Designing a minibinder for a DUF2202 domain-containing protein

The target is a DUF2202 domain-containing protein from Methanothrix sp.

Target sequence: VKRLLDRYSLPDPRMGEGEFANETLQDLYNDLVAQGSVSVRDALMAGAAIEEIDILDLEEYMAQTDKEDILLVYANLLRGSENHLRAFANNLERQRVEYTPQYLSEEEYRSIMEA

Starting binder sequence: SGESPELRGVRRERRQLSRAYAAEAKKLKAEGPPRWVVLFYEMIAFKFSDKLTAEQLNEYVRRMEEAAAAEQ

Modelled complex:
């Protein structure tokens, strides 16, 4: 979660006031799902964003362990989220909406889409 | 055989998210909201169960589009 805040240049609530008090991963997902409940297009945008966050979170978890069984599970989940992100992006393109990554860098997003 | 405690913790968190969105979908269905919104919550619950495939995701999206069109 801290890496997600840093990667997106989001405020780190701990910089002035202590620890991570204002956001949890669940709250972020809940906000996206609420935003996605406005229209099907918004739902596809929210779904893609949720997958981007999950990808970043899984990459952070993988960087924090050297246990092979855990790394294998995380890698499988990561591959699944990449497949989902491509599917959401493809469905948005069918609607003539070009998805721009909301959390991933454009470089990483492009790498996933070209895979 | 046995999962490490670390992995069990991650799996528990994902199951909790899955259950939360599944429960919300049930509440929405009972209240009579747009059918496509119920499908959206069900898809997200299925994502966090770690069993959703891209093929199933595409099916959910198609069903959401059909439901939204029927409700206009």
């Amino acid at each position: 979660v801290k890496r997600l805040l840093d990667r997106y240049s989001l405020p780190d609530p701990r910089m002035g006031e202590g620890e991570f008090a204002n956001e949890t991963l669940q709250d972020l997902y809940n906000d996206l799902v609420a935003q996605g409940s406005v229209s099907v297009r918004d739902a596809l945008m929210a779904g893609a964003a949720i997958e981007e966050i999950d990808i970043l979170d899984l990459e952070e978890y993988m960087a924090q362990t050297d246990k092979e069984d855990i790394l294998l599970v995380y890698a499988n989940l990561l591959r699944g989220s990449e497949n989902h992100l491509r599917a959401f992006a493809n469905n948005l393109e069918r609607q003539r909406v070009e998805y721009t990554p909301q959390y991933l860098s454009e470089e990483e997003y492009r790498s996933i889409m070209e895979a | 055989s046995g999962e490490s405690p670390e992995l069990r913790g991650v799996r528990r968190e994902r199951r909790q998210l899955s259950r939360a969105y599944a429960a919300e979908a049930k509440k929405l269905k009972a209240e009579g909201p747009p059918r496509w919104v119920v499908l959206f919550y069900e898809m997200i619950a299925f994502k966090f169960s770690d069993k959703l495939t891209a093929e199933q995701l595409n099916e959910y999206v198609r069903r959401m589009e059909e439901a939204a069109a029927a409700e206009q």

All structures here, and all verdicts on whether binding rises, falls or holds, are computed rather than measured.

1. Each round tests replacements in the binder against the best design so far, called the reference. Which better describes the modelled E6→D variant: a stronger binder than the starting design, or a weaker one? Prediction: a stronger binder. E6, in the binder's first helix, rests against target I70. The shorter aspartate only grazes target Y74, but the neighbouring binder L7 now reaches that ring too. Shortening the acid may let the leucine settle into this hydrophobic patch, although binder E13 also comes near the like charge of target D57. The variant becomes the reference.

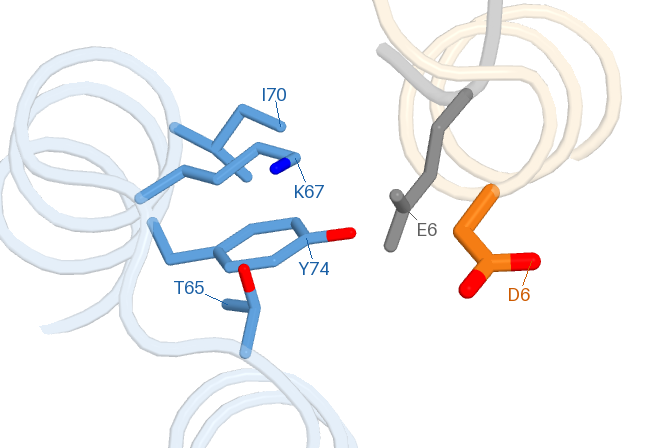
E6→D beside target T65, K67, I70 and Y74, with the old side chain gray, the new one orange and target residues blue. Each close-up shows one of several predicted models, with close polar atoms joined by dashes; some don't hold up in repeat predictions, and the text doesn't count them.

2. Claim: the L57→Y/N58→Q variant is predicted to bind better than the reference. Agree or disagree? Prediction: disagree; it binds worse. In the third helix, binder L57 nestles against target H84, A87 and F88, while binder N58 hydrogen-bonds to target N91. Tyrosine keeps only F88, glutamine gives up the bond and brushes A87, and the binder shifts. Either larger side chain could be spoiling a close fit. Neither is kept.

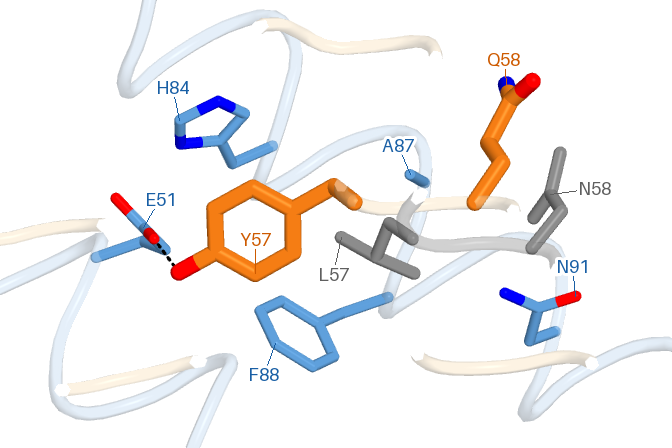
L57→Y/N58→Q with target H84, A87, F88 and N91.

3. Categorise the expected effect of E13→D: affinity-enhancing, affinity-reducing, or affinity-neutral. Prediction: affinity-neutral. Binder E13, on the first helix, touches target N22 and lies near the acidic target D57. With aspartate the binder repositions, so that this residue meets target V1 and L4, and binder L17 trades target Q26 and Y29 for Y8. Gains and losses appear to cancel, and the reference stands.

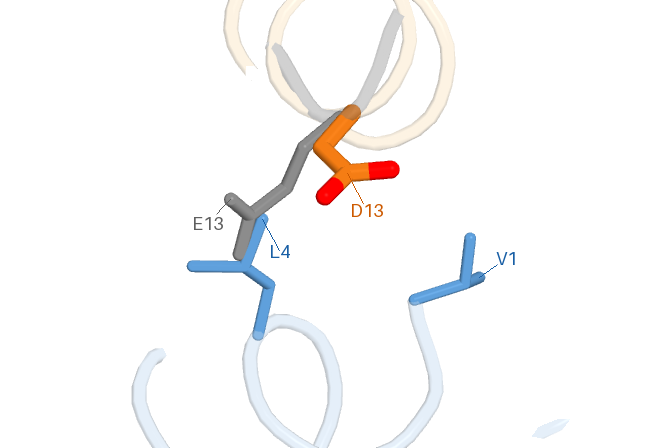
E13→D with target V1 and L4, the old binder overlaid on the new pose.

4. Does the L7→I/D50→E variant lose affinity for the target in the model? Prediction: yes, affinity is lost. Binder L7 covers target I70, V73 and Y74, whereas isoleucine, which branches closer to the backbone, misses Y74. In the loop after the binder's second helix, glutamate touches target L77 just as aspartate does. The missing ring contact is a plausible cause, though the paired replacements cannot be separated. Both are dropped.

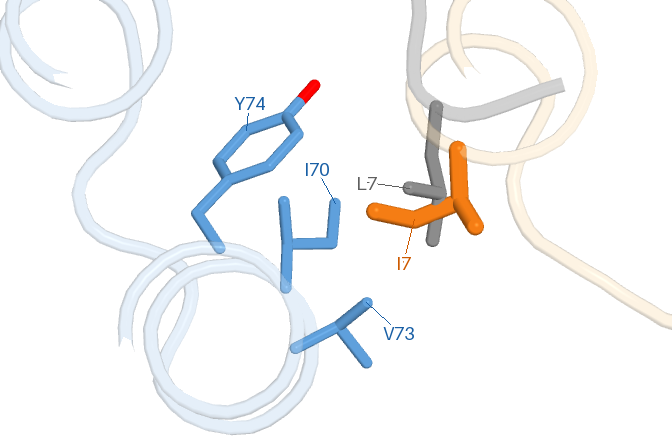
L7→I with target I70, V73 and Y74.

5. Is any binding benefit expected from L7→F? Prediction: no benefit, no harm. Phenylalanine covers the same target residues as leucine, I70, V73 and Y74, and binder K47 picks up target I50. The patch seems to accept a larger hydrophobic group without rewarding the extra bulk. The reference keeps L7.

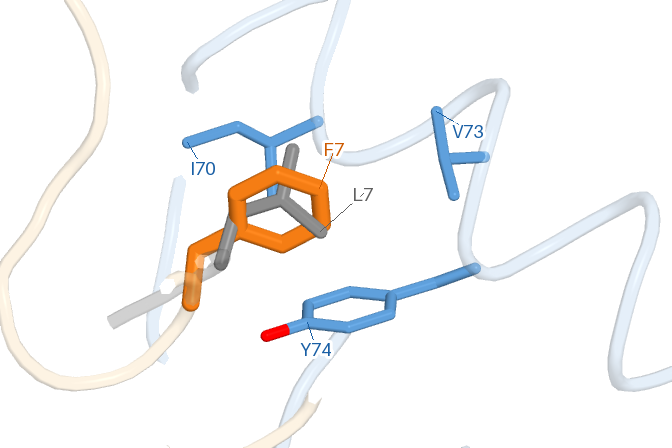
L7→F with target I70, V73 and Y74.

6. Evaluate S4→W as modelled: better binder, worse binder, or equivalent? Prediction: equivalent. Binder S4, near the start of the first helix, only skims target I70, and tryptophan finds no lasting partner. Binder E13 also moves away from target N22 and D57. A large aromatic ring presumably adds little without a surface to bury itself against. Serine stays.

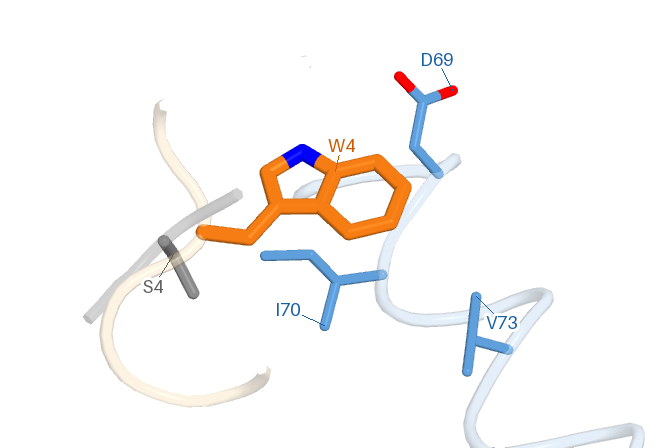
S4→W near target D69, I70 and V73.

7. Is the Y21→R variant expected to be a stronger binder than the reference, or a weaker one? Prediction: neither; it binds equivalently. Binder Y21, on the first helix, hydrogen-bonds to target N30, including its backbone, and leans on target V33. In a shifted pose, arginine bonds to target N22 and lies along L25, while binder Y41 gains a bond to the backbone of target Y29. These contacts may make up for those lost, which include binder L17's hold on target Q26 and Y29. The reference is unchanged.

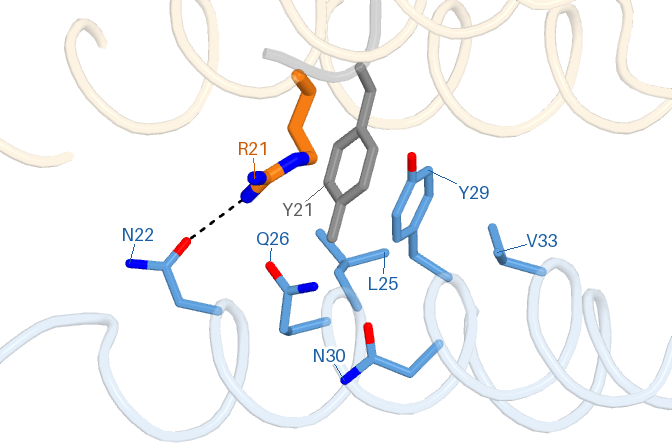
Y21→R with target N22, L25, Y29, N30 and V33.

8. Claim: the modelled D6→E/Y41→F variant is a better binder than the reference. Agree or disagree? Prediction: disagree; it binds worse. With glutamate restored at position 6, binder L7 loses target Y74. Binder Y41, on the second helix, rests on target V33, but the phenylalanine ends up against target L28 and L32 as the binder moves. Undoing round 1 probably contributes, so the missing hydroxyl cannot be blamed alone. Neither replacement is carried forward.

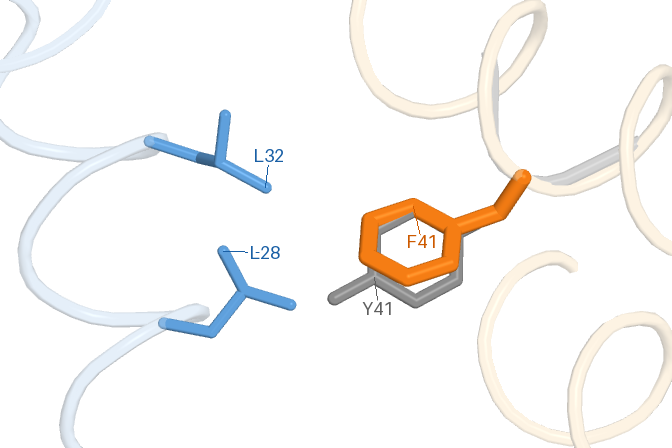
Y41→F with target L28 and L32, the old binder overlaid on the new pose.

9. Categorise the expected effect of E13→Q/D50→G: affinity-enhancing, affinity-reducing, or affinity-neutral. Prediction: affinity-enhancing. Glutamine keeps glutamate's reach but has no charge to repel target D57, and it adds a hydrogen bond to target N22. Glycine in the binder's loop gives up target L77, while binder K47 gains target I50 and binder I44 loosens from target V33. The amide is an attractive explanation, but removing the loop's acid or making the loop more flexible could also matter. Both replacements enter the new reference.

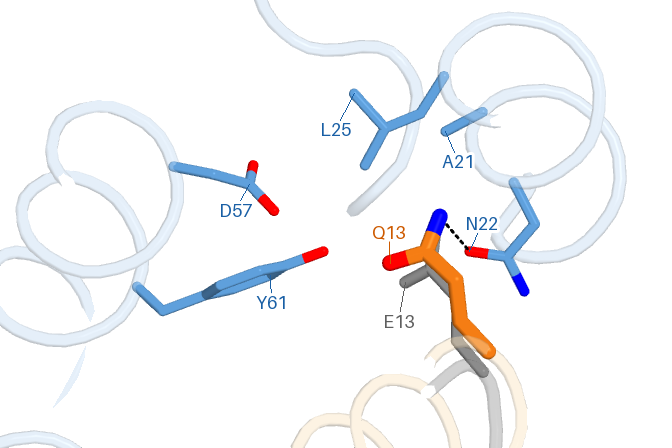
E13→Q with target A21, N22, L25, D57 and Y61.

10. Does the L57→Y variant lose affinity for the target in the model? Prediction: yes, a great deal of affinity is lost. As in round 2, tyrosine retains target F88 but loses H84 and A87. The binder shifts, and the distant binder Y21 loses its hydrogen bonds to target N30. With binder N58 untouched, the tyrosine alone accounts for this result, probably because its long, rigid ring cannot fit where leucine does. L57 stays.

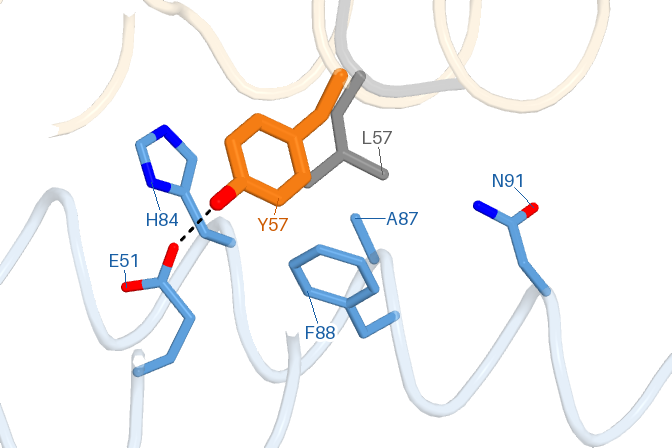
L57→Y with target H84, A87, F88 and N91.

11. Is any binding benefit expected from L17→T? Prediction: none; it is a liability. Binder L17 reaches from the first helix to target Q26 and Y29. Threonine makes no persistent contact, and binder Y21, a helical turn away, loses its bond to the backbone of target N30. The short, polar side chain apparently cannot span the gap that leucine fills. The reference stands.

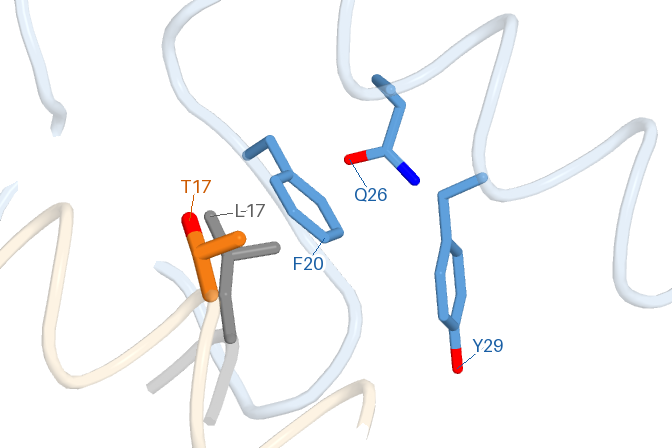
L17→T with target F20, Q26 and Y29.

12. Evaluate F48→I as modelled: better binder, worse binder, or equivalent? Prediction: worse binder. At the end of the second helix, binder F48 bridges target Y29 and I50. Isoleucine reaches only Y29, and the adjacent binder K47 no longer lies snugly against target I50 and D54. Hydrophobic character alone seems insufficient, as the ring's size may both fill the site and help position the lysine. F48 is retained.

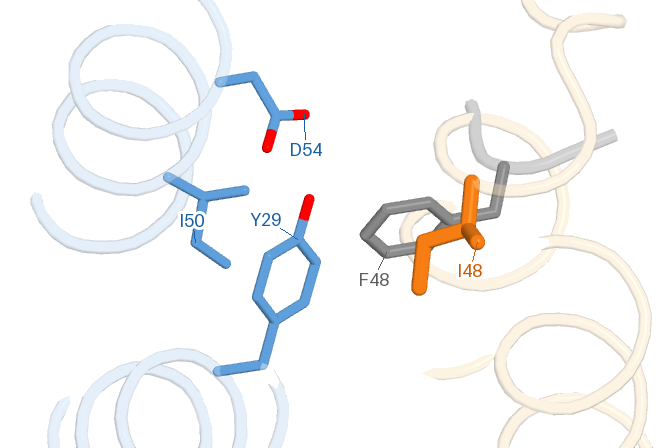
F48→I with target Y29, I50 and D54.

13. Is the Y41→S/I44→A variant expected to be a stronger binder than the reference, or a weaker one? Prediction: a much weaker one. On the second helix, binder Y41 rests against target V33, and binder I44 lightly touches target V33 and I50. Neither small substitute holds on to the target. Binder F40 also loses target V33, and binder Y21 loses its bonds to target N30. Removing so much bulk probably hollows out the packing around V33, though each replacement's share is unknown. Both are discarded.

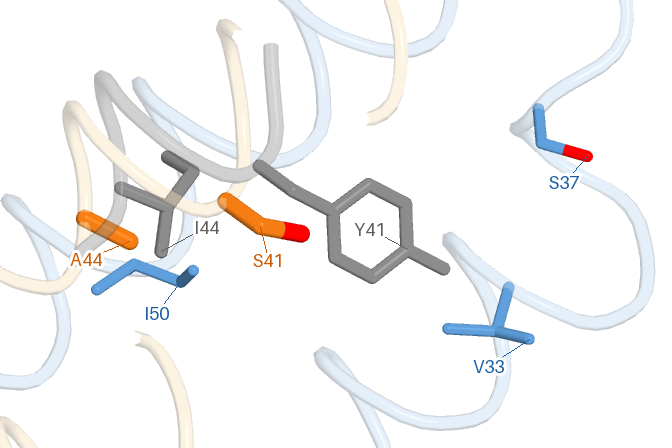
Y41→S/I44→A with target V33, S37 and I50.

14. Claim: the L7→F/A54→K variant is predicted to bind better than the reference. Agree or disagree? Prediction: disagree; it is about equal. Phenylalanine again covers target I70, V73 and Y74. On the third helix, binder A54 skims target N83, H84 and A87, and lysine settles against A87 without forming a salt bridge. Binder Y21 loses its bonds to target N30, perhaps offset by a new backbone hydrogen bond from binder A20 to target Y29. The reference is unchanged.

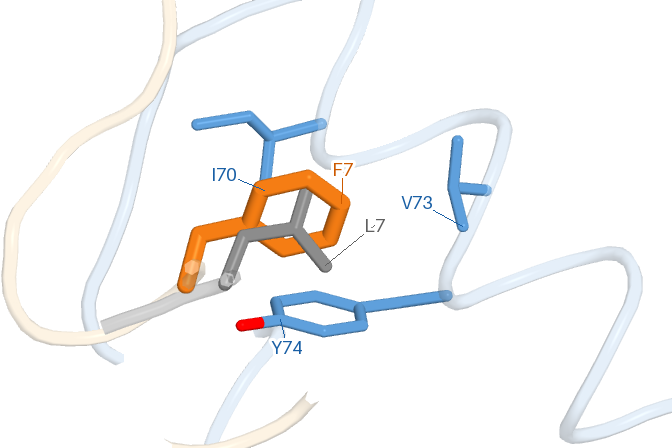
L7→F with target I70, V73 and Y74.

15. Categorise the expected effect of E3→A/R11→L: affinity-enhancing, affinity-reducing, or affinity-neutral. Prediction: affinity-neutral. Binder position 3 has no stable target contact as either glutamate or alanine. Further along the first helix, binder R11 grazes target V73, and leucine grazes target L77 instead. Both positions seem too peripheral for the loss of their charges to matter much. Neither replacement is adopted.

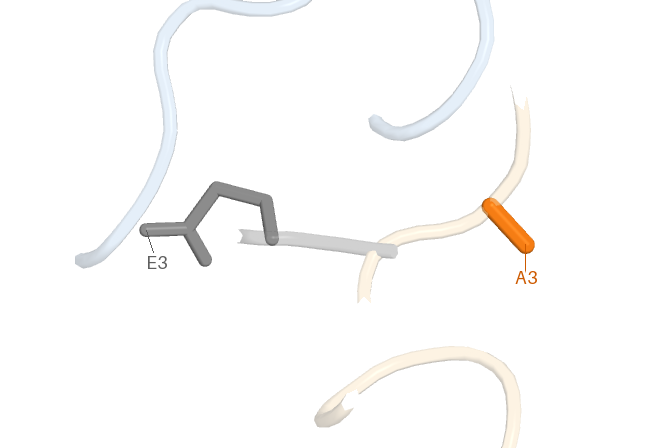
E3→A with the old binder overlaid on the new pose and no target residue near enough to draw.

16. Does the L7→T/N58→L variant lose affinity for the target in the model? Prediction: yes, and the loss is large. Threonine only skims target I70 and Y74 and misses V73. Leucine at binder position 58 touches target A87 but cannot reproduce asparagine's hydrogen bond to target N91. The binder also shifts, parting its Y21 from target N30. Putting a polar group on a hydrophobic patch and a hydrophobic group beside a polar partner may both be costly. Both replacements are dropped.

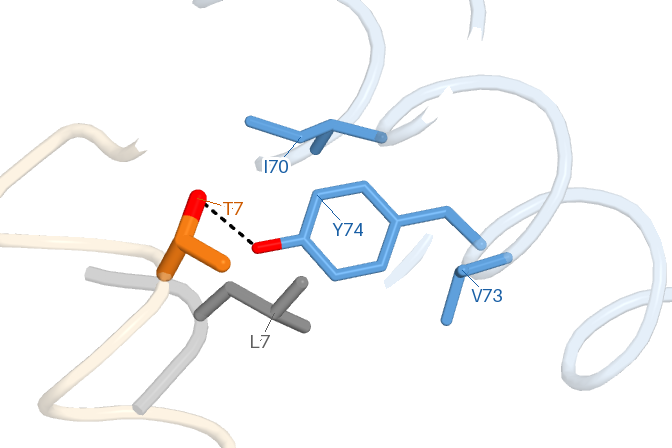
L7→T with target I70, V73 and Y74.

17. Is any binding benefit expected from M64→L? Prediction: none; it is a liability. Binder M64, on the third helix, lies against target V40, which leucine hardly reaches. No other contact changes appreciably, suggesting that methionine's longer, flexible, unbranched chain is what closes the gap. M64 stays.

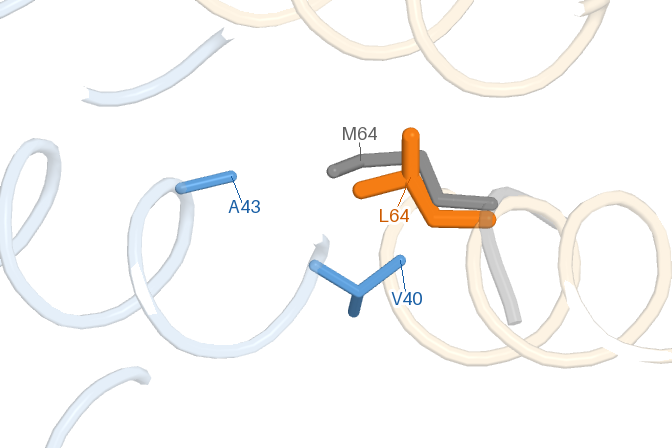
M64→L with target V40 and A43.

18. Evaluate Y21→I/F40→L as modelled: better binder, worse binder, or equivalent? Prediction: a far worse binder. Isoleucine cannot form binder Y21's hydrogen bonds to target N30, and it also loses target V33. On the second helix, leucine meets the same target residues as binder F40, namely V33, G36 and A43, while binder M64 slips off target V40. Position 21 shows the clearer damage, but the smaller side chain at 40 may also fill its site less well. The reference stands.

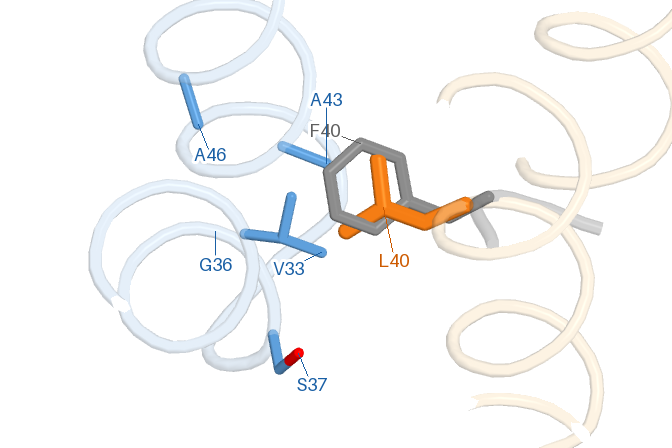
F40→L with target V33, G36, S37, A43 and A46.

19. Is the L7→R/Y21→F variant expected to be a stronger binder than the reference, or a weaker one? Prediction: a weaker one. Arginine forms a salt bridge with target D69 and keeps I70, but leaves V73 and Y74. Phenylalanine lies against target Y29, N30 and V33, yet has no hydroxyl for hydrogen bonding. The new salt bridge apparently does not repay the combined loss of hydrophobic cover and hydrogen bonds. Neither replacement is kept.

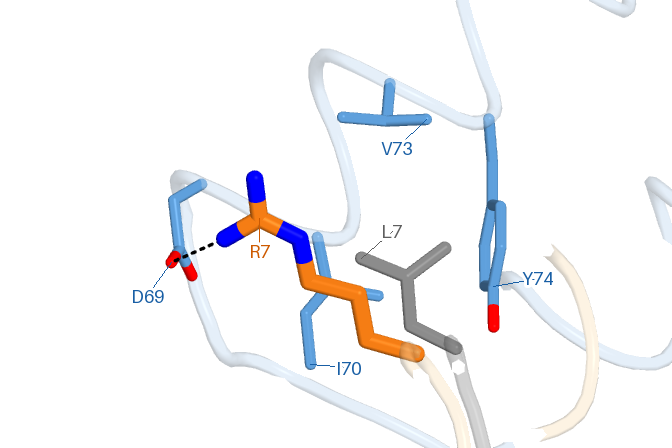
L7→R with target D69, I70, V73 and Y74.

The best design overall is the reference from round 9, carrying E6→D/E13→Q/D50→G. It is predicted to bind far better than the starting design, with a confidently modelled interface.

Final binder sequence: SGESPDLRGVRRQRRQLSRAYAAEAKKLKAEGPPRWVVLFYEMIAFKFSGKLTAEQLNEYVRRMEEAAAAEQ

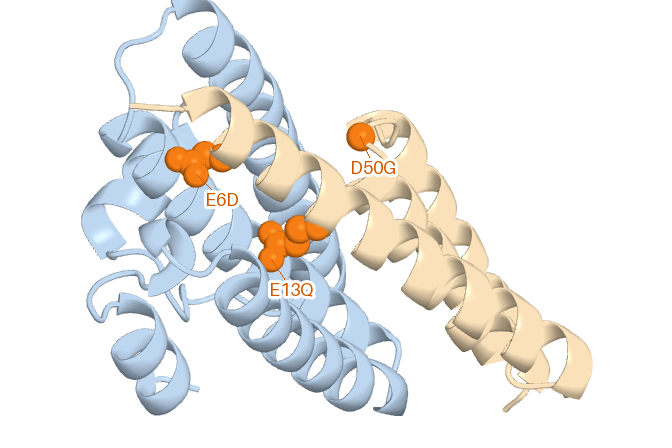
The final complex, with the target pale blue, the binder pale orange and the side chains changed from the start as orange spheres.

On the binder's first helix, the predictions favor leucine or phenylalanine at position 7 to cover target I70, V73 and Y74, with a short aspartate beside it at 6. They also favor leucine at 17 against target Q26 and Y29. Tyrosine at 21 supplies hydrogen bonds to target N30. Arginine, which finds another partner, is tolerated there, while both variants with a nonpolar residue at 21 fare worse, each alongside a second replacement. Neutral glutamine at 13, facing target N22 and D57, is favored together with glycine at loop position 50.

On the second and third helices, the predictions favor closely fitted hydrophobic side chains: the bulk of F40, Y41 and I44 around target V33, F48 across target Y29 and I50, L57 against target H84, A87 and F88, and M64 reaching target V40. Binder N58 provides a hydrogen bond to target N91. The modelled interface also relies on contacts that no round tests directly, including binder W36 along target S37 to V40 and salt bridges from binder R14 to target D54, binder K47 to target E51 and D54, and binder E65 to target R94.

The predictions argue against shrinking the side chains that reach the target's hydrophobic surfaces, swapping them for small polar ones, or forcing tyrosine into position 57. They show no gain from the replacements tried at the peripheral binder positions 3, 4, 11 and 54.